# Nanobody edits against V-set and transmembrane domain-containing protein 5

A tyrosine, offering both an aromatic face and a hydroxyl group, marks the site on V-set and transmembrane domain-containing protein 5 examined here. It lies on a surface of β-strands beside a short asparagine–tryptophan loop. The binder is a nanobody, with binding loops CDR1, CDR2 and CDR3. Every structure and outcome described here is computed rather than measured.

Target: MGSPEDAQDKHMRWARGSAGQGVSLYIPQSAINATVEEDILLSVEYSCHGVPTIVWRYTSNWGVQKIVEWKPGTQANISQSHKDRVCTFDNGSIQLFSVGVRDSGYYVITVTESLGSSQFGTIVLHVSESTTEEIELQDVEC

Starting nanobody: QVQLQESGGGLVQPGGSLRLSCAASGTTGGIVRWGWYRQAPGKERELVASILLDGNPRYAESVEGRFTISRDNVKNTLYLQMNSLKPEDTAMYYCRDEVHESWGQGTQVTVSS

The predicted pose of the binder on its target:
Amino acid sequence: MGSPEDAQDKHMRWARGSAGQGVSLYIPQSAINATVEEDILLSVEYSCHGVPTIVWRYTSNWGVQKIVEWKPGTQANISQSHKDRVCTFDNGSIQLFSVGVRDSGYYVITVTESLGSSQFGTIVLHVSESTTEEIELQDVEC
Amino acid sequence: QVQLQESGGGLVQPGGSLRLSCAASGTTGGIVRWGWYRQAPGKERELVASILLDGNPRYAESVEGRFTISRDNVKNTLYLQMNSLKPEDTAMYYCRDEVHESWGQGTQVTVSS
């Protein structure tokens, strides 16, 4: 896709986090609205030296929880709480399957290169439980 | 790596007030879940209050109604307004990035009757 639209597809949230000189992190969409039972892609891209360690964590008002940790090209270590609900991609993205209202909150990715530099990024997810009533109020236009 | 620096502790009489601050550096993205903890002599460190990036706070029952947590995302600073202080609030107070488990060095609060 080498067209002009590539330059305008960047709803970028450039890397936020610690010193970050060796790691770049790009988040096309940092806020996602979903309805219950949807599958959601938490999409990122990174660049760094070597093979990093990637960690996704979830937090809301009620706590912090590691979702998954891996090095691209190796098998991911998925936490018990998200077993069978998450898959990982070599570009650092993860997919959450069949989200519920309790999946609403902040998803924080940390990319750490072997020399110790790291970058952080955040995606906020809002999942609506009133899908049936909300969908009726938001009729599809024909 | 996030670096956290607390300030604003001190000696105060019961019923008095203090405002703690915690400055964050080493991050441009803001701390998603940011908290205050305290540790009294001989006791375990306990959560006092936490706040999400959007400003949504949570308090320990023992401080609710007396303490107010807030944050300034432009200055990358966390605050704790402590009112109606009691001798039981005497402790070392720490700020923490809850997601990355980074701690500050602490600031002492002493409420002397």
């Amino acid at each position: 896709m080498g067209s002009p639209e590539d330059a305008q597809d960047k709803h970028m949230r450039w890397a936020r986090g610690s010193a970050g000189q060796g790691v770049s992190l790009y988040i096309p969409q940092s806020a996602i609205n979903a309805t219950v039972e949807e599958d959601i892609l938490l999409s990122v891209e990174y660049s760094c030296h070597g093979v990093p360690t990637i960690v996704w964590r979830y937090t809301s008002n009620w706590g912090v929880q590691k979702i998954v940790e891996w090095k691209p090209g190796t098998q991911a270590n998925i936490s018990q709480s998200h077993k069978d609900r998450v898959c990982t991609f070599d570009n650092g993205s993860i997919q959450l399957f069949s989200v519920g209202v309790r999946d609403s909150g902040y998803y924080v990715i940390t990319v750490t290169e072997s020399l110790g530099s790291s970058q952080f990024g955040t995606i906020v997810l809002h999942v609506s439980e009133s899908t049936t009533e909300e969908i009726e109020l938001q009729d599809v236009e024909c | 790596q996030v670096q956290l620096q607390e300030s604003g502790g001190g000696l105060v009489q019961p019923g008095g007030s203090l405002r703690l601050s915690c400055a964050a550096s080493g991050t441009t993205g803001g701390i998603v879940r940011w908290g205050w903890y305290r540790q009294a002599p001989g006791k375990e460190r306990e959560l006092v209050a936490s706040i999400l990036l959007d400003g949504n706070p949570r308090y320990a029952e023992s401080v609710e109604g007396r303490f107010t947590i807030s944050r300034d995302n432009v200055k990358n600073t966390l605050y704790l307004q402590m009112n109606s202080l009691k001798p039981e609030d005497t402790a070392m107070y720490y700020c923490r990035d809850e997601v990355h488990e980074s701690w500050g060095q602490g600031t002492q609060v002493t409420v002397s009757s």

Residues are numbered sequentially along each chain, without an antibody numbering scheme. All edits are to the nanobody, and each mutant is built on and compared with the reference, the best design so far.

In the starting model, the nanobody's Val32, Leu52, Leu53 and Asp54 surround target Tyr106. Its Arg33 and Arg58 engage the target's Asn61 loop, while Val99 and His100 lie against the target's strands.

## 1. Positions 28, 56 and 57

With aspartate in place of Thr28, isoleucine in place of Asn56 and alanine in place of Pro57, predicted affinity is essentially unchanged. In CDR1, Thr28 rests against target Arg16, whereas the aspartate only grazes target Gln119. In CDR2, position 56 brushes target Asn61 either way, and position 57 loses a similarly faint contact. These positions appear peripheral, and the reference stays.

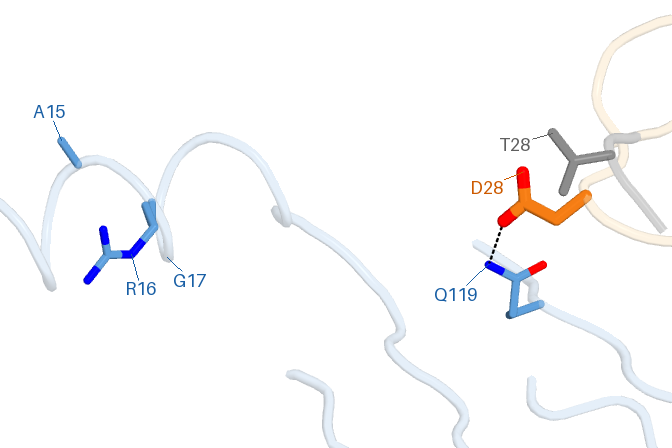
Aspartate (orange) in place of Thr28 (gray), with target residues including Arg16 and Gln119 in blue. These views use one predicted model apiece and draw its polar contacts as dashes; the discussion ignores those that don't recur across predictions.

## 2. Position 54

Arginine in place of Asp54 is computed to be strongly unfavorable. This CDR2 aspartate hydrogen-bonds to target Tyr106 through its backbone, and the mutant yields no reliable binding geometry. Arginine has the same backbone groups, so the bond alone does not explain the result. The longer, oppositely charged side chain may disturb the loop or its fit.

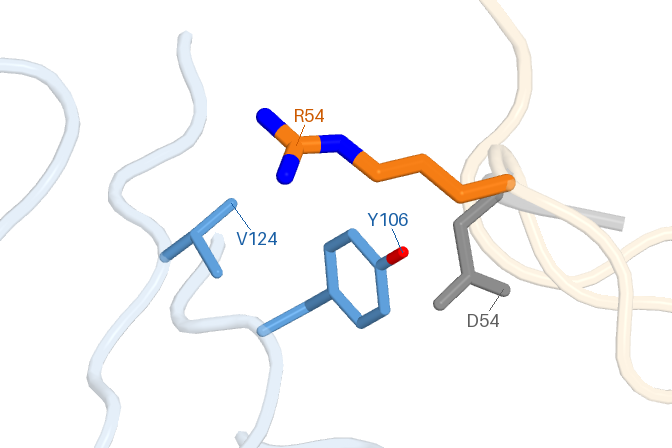
Arginine in place of Asp54, with target Tyr106 and Val124.

## 3. Position 28

Glutamine in place of Thr28 leaves predicted affinity about level. The CDR1 side chain trades target Arg16 for Gln119, and the nanobody's His100 gains packing against target Thr110. The exchange brings no clear net benefit, and the starting design remains the reference.

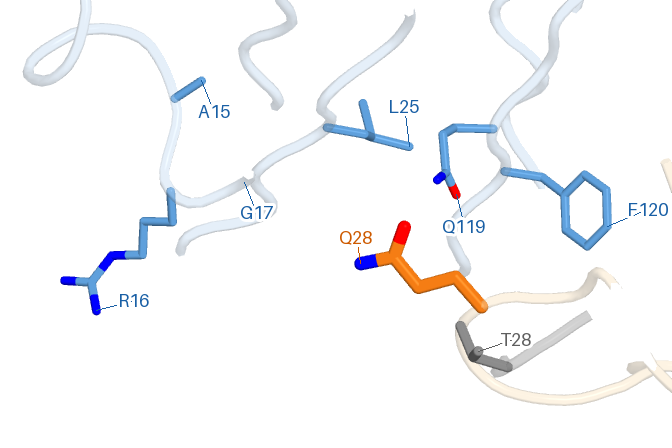
Glutamine in place of Thr28, near target Arg16, Gln119 and Phe120.

## 4. Position 52

Predicted affinity decreases sharply with arginine in place of Leu52. The CDR2 leucine fits against target Ser60, Asn61 and Tyr106, while the mutant cannot be placed on the target with confidence. A long, charged side chain probably suits this space between loop and aromatic ring poorly.

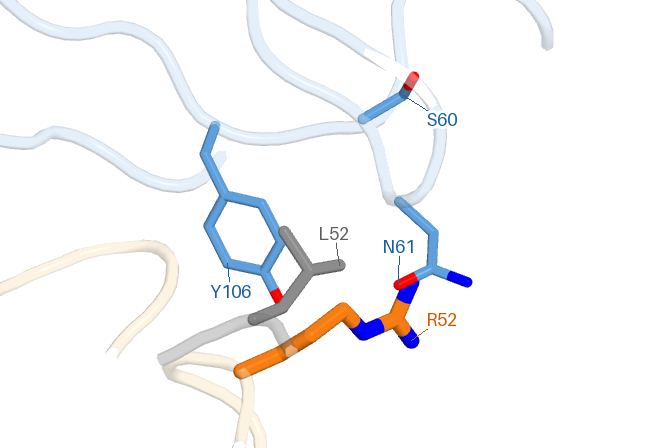
Arginine in place of Leu52, with target Ser60, Asn61 and Tyr106.

## 5. Position 29

Glutamine in place of Gly29 is computed to be favorable. Lacking a side chain, the CDR1 glycine makes only glancing contact with target Arg16. Glutamine reaches target Phe120 and packs against it, plausibly extending the interface over exposed aromatic surface. This mutant becomes the reference.

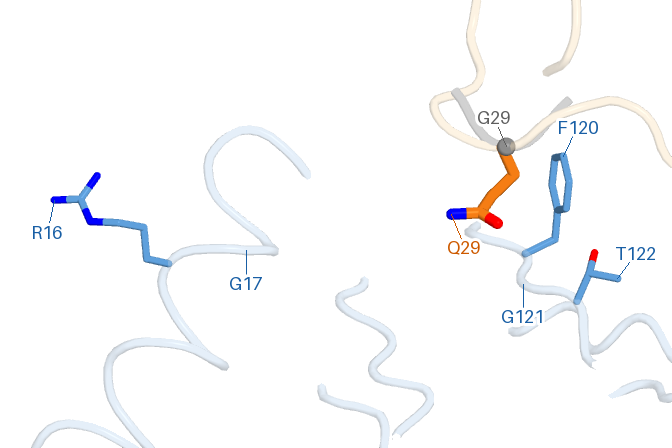
Glutamine in place of Gly29, near target Arg16, Phe120, Gly121 and Thr122.

## 6. Positions 52, 53 and 56

Combining phenylalanine in place of Leu52, isoleucine in place of Leu53 and aspartate in place of Asn56 is computed to be highly unfavorable. In the current reference, Leu52 meets target Ser60 and Asn61, whereas phenylalanine meets Ser60 and Tyr106. Position 53 stays on target Tyr106, and position 56 loses its faint contact with target Asn61. The nanobody's Arg33 also loses its hydrogen bond to that asparagine's backbone. A looser hold on the target loop may be responsible, but no single edit can be blamed.

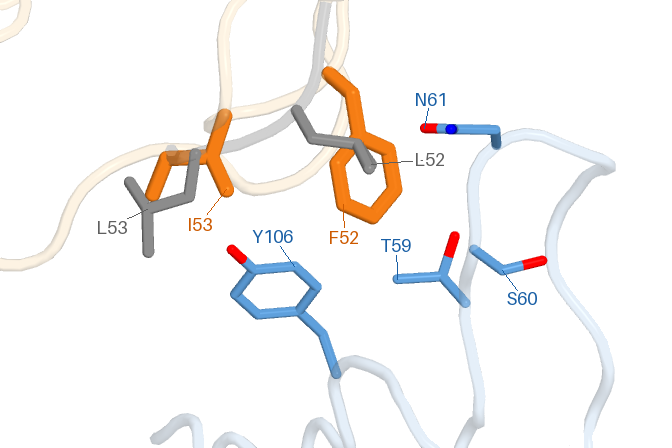
Phenylalanine in place of Leu52 and isoleucine in place of Leu53, with target Thr59, Ser60, Asn61 and Tyr106.

## 7. Position 54

Valine in place of Asp54 brings a large decrease in predicted affinity. The reference has a backbone hydrogen bond from this position to target Tyr106, but the mutant has no dependable model of binding. Since a small hydrophobic residue fares as poorly as arginine, length or positive charge cannot be the whole explanation. Aspartate may help shape CDR2, though the contacts do not establish this.

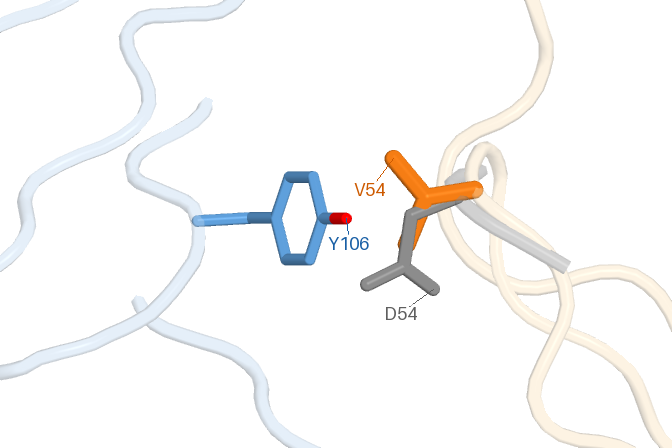
Valine in place of Asp54, beside target Tyr106.

## 8. Position 33

Predicted affinity decreases with valine in place of Arg33. The CDR1 arginine hydrogen-bonds to the backbone of target Ser60 and Asn61 and lies against Gly63, while valine touches only Thr59. The nanobody also loses packing between its Thr27 and target Phe120, and between its Val99 and target Arg57. Valine seems to offer too little in return for these losses.

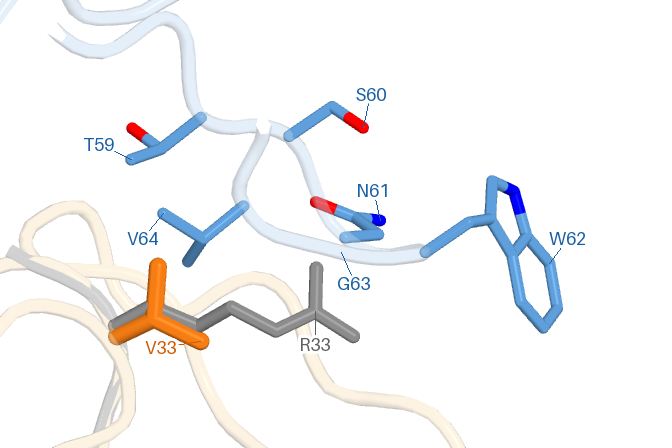
Valine in place of Arg33, with the target segment from Thr59 to Val64.

## 9. Positions 54, 56 and 58

Tryptophan in place of Asp54, isoleucine in place of Asn56 and proline in place of Arg58 are together computed to be very unfavorable. No credible complex emerges to compare with the reference, where Asp54 bonds to target Tyr106, Asn56 grazes target Asn61 and Arg58 packs against it. The result agrees with the earlier sensitivity of position 54, although proline could also distort the CDR2 backbone.

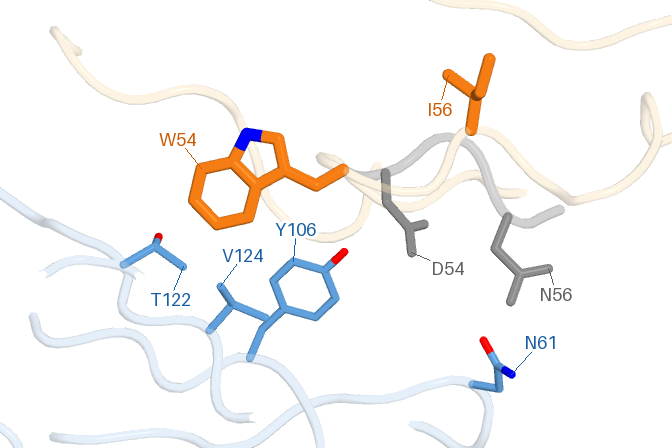
Tryptophan in place of Asp54 and isoleucine in place of Asn56, with target Asn61, Tyr106, Thr122 and Val124.

## 10. Positions 32, 33 and 56

With glutamate in place of Val32, aspartate in place of Arg33 and leucine in place of Asn56, predicted affinity decreases steeply. The mutant's placement is too uncertain to assign contacts. In the reference, Val32 nestles against target Tyr106, Val108 and Thr122, Arg33 bonds to the target backbone at Ser60 and Asn61, and Asn56 is marginal. Burying carboxylates on this uncharged patch would probably be costly, but the edits' effects cannot be separated.

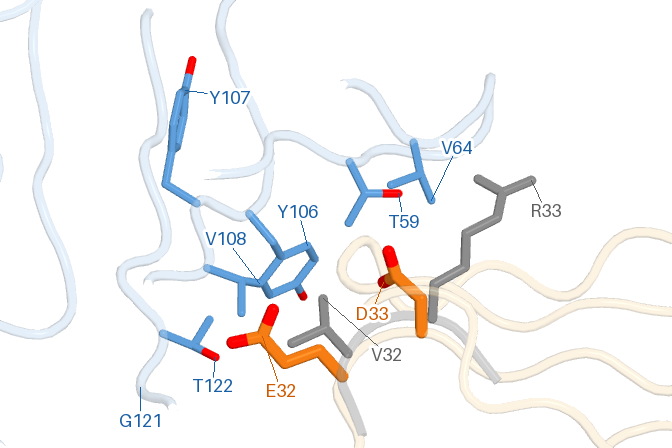
Aspartate in place of Arg33 and glutamate in place of Val32, overlaid on the reference pose near target Thr59, Tyr106, Val108 and Thr122.

## 11. Position 33

Predicted affinity increases with leucine in place of Arg33. Leucine gives up the hydrogen bonds to the backbone of target Ser60 and Asn61, but keeps contact with Gly63 and adds Thr59. Nonpolar packing can evidently replace those bonds, perhaps because leucine reaches farther than valine and spares the cost of partly burying a charge. This mutant, carrying Gln29 and Leu33, is the new reference.

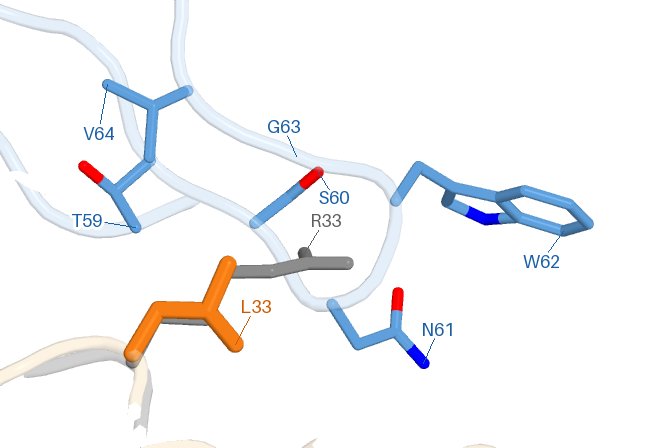
Leucine in place of Arg33, with target Thr59, Ser60, Asn61 and Gly63.

## 12. Position 52

Alanine in place of Leu52 is computed to be unfavorable. Of the leucine's target partners, Ser60, Asn61 and Tyr106, only Asn61 remains. The nanobody's Leu33 and Asn56 gain packing on target Asn61, and its Asp54 regains the backbone hydrogen bond to target Tyr106, which the current reference lacks. These gains apparently cannot offset the space left by the smaller side chain.

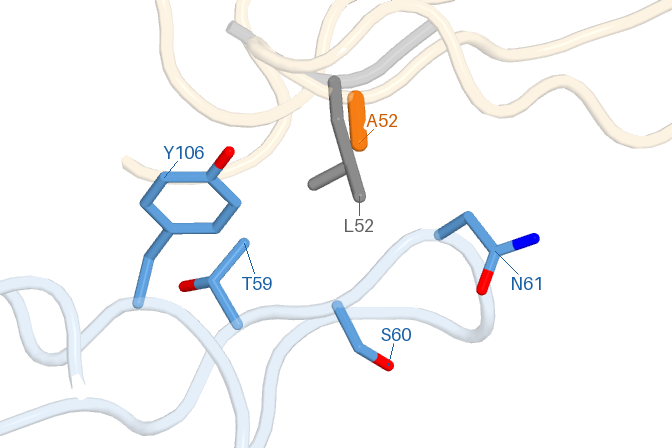
Alanine in place of Leu52, with target Thr59, Ser60, Asn61 and Tyr106.

## 13. Position 57

Threonine in place of Pro57 is computed to be roughly neutral. Both residues merely skim target Asn61, suggesting that this CDR2 position adds little to the interface and does not need proline's rigidity. The reference is retained.

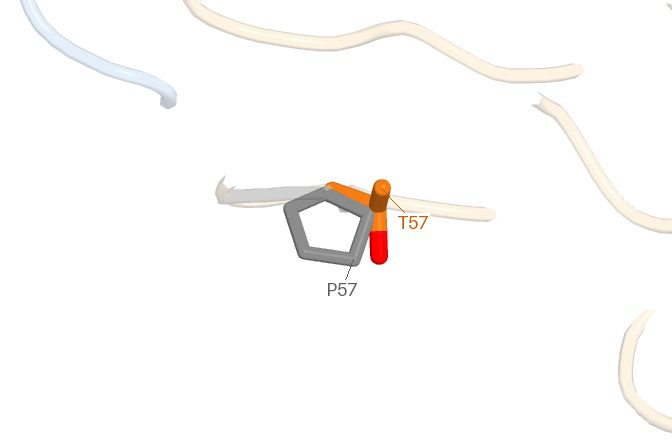
Threonine in place of Pro57, with no target residue near enough to show.

## 14. Position 33

With isoleucine in place of Leu33, predicted affinity decreases. The nanobody adopts a different pose, in which isoleucine touches target Arg57, Thr59, Val64 and Val108 instead of leucine's Thr59 and Gly63. A wider set of neighbors is therefore no guarantee of improvement. Isoleucine and valine both branch at the β-carbon, and that bulk near the backbone may fit poorly here.

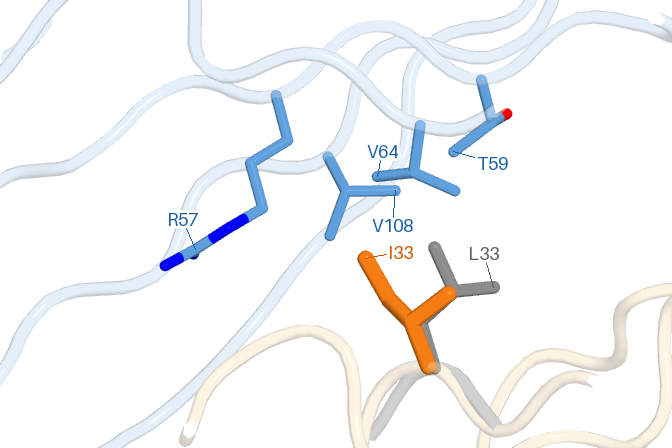
Isoleucine in place of Leu33, with the reference overlaid on the new pose beside target Arg57, Thr59, Val64 and Val108.

## 15. Positions 28, 56 and 100

The combination of aspartate in place of Thr28, arginine in place of Asn56 and phenylalanine in place of His100 is computed to be favorable. Position 28 has no persistent target contact before or after, and position 56 still only brushes target Asn61. In CDR3, phenylalanine gives up histidine's hydrogen bond to target Thr110 but stays against Phe120. The nanobody's Gln29 gains a hydrogen bond to the backbone of target Phe120, while its Val32 loses target Thr122. Better aromatic packing and the new bond are plausible contributors, but no edit is isolated, and all three are carried forward.

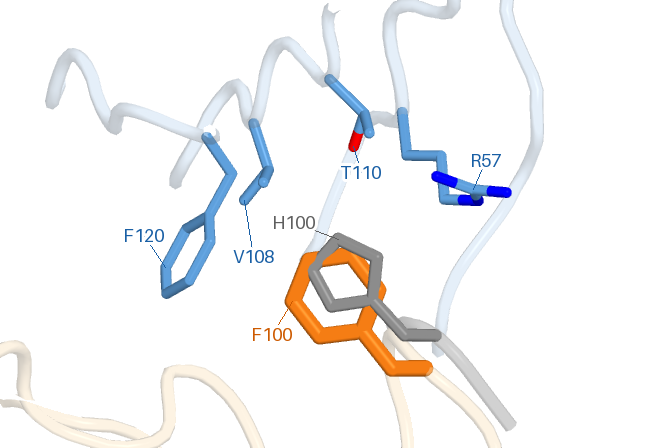
Phenylalanine in place of His100, with target Arg57, Val108, Thr110 and Phe120.

## The best design and what the target favors

Mutant 15 is the best design overall, carrying Asp28, Gln29, Leu33, Arg56 and Phe100. Its predicted affinity is far above that of the starting nanobody, and its interface is modelled with confidence.

Final nanobody: QVQLQESGGGLVQPGGSLRLSCAASGTDQGIVLWGWYRQAPGKERELVASILLDGRPRYAESVEGRFTISRDNVKNTLYLQMNSLKPEDTAMYYCRDEVFESWGQGTQVTVSS

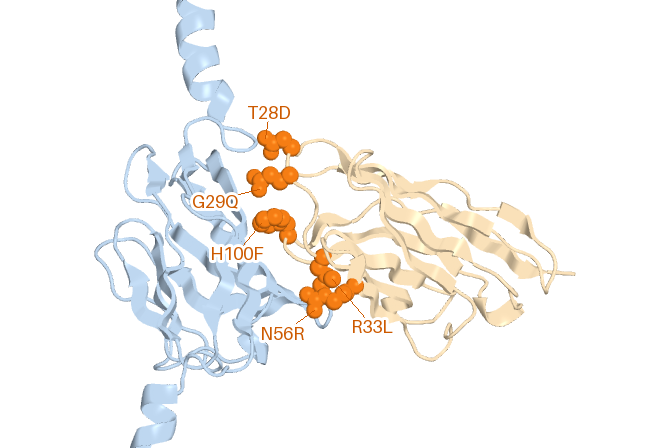
The final complex, with the target in pale blue, the nanobody in pale orange and side chains that differ from the start as orange spheres.

The predictions favor compact hydrophobic side chains across the target's strands. The nanobody's Val32 covers target Thr59, Tyr106 and Val108, with its Leu53 on Tyr106 and its Val99 on Val108, although none of these three is varied alone. Leucine is the best residue tried at nanobody position 52, between target Tyr106 and the Asn61 loop, and at position 33, against target Thr59 and Gly63.

Aspartate is favored at nanobody position 54, beside target Tyr106, and the retained Arg58 lies against target Asn61 and Trp62. At target Phe120, the predictions favor glutamine at nanobody position 29 and accommodate phenylalanine at position 100. Nanobody positions 28, 56 and 57 appear more permissive.

The computed outcomes argue against replacing the nanobody's Asp54, placing arginine or alanine at position 52, using β-branched residues at position 33 and, less certainly, introducing acidic side chains at positions 32 and 33.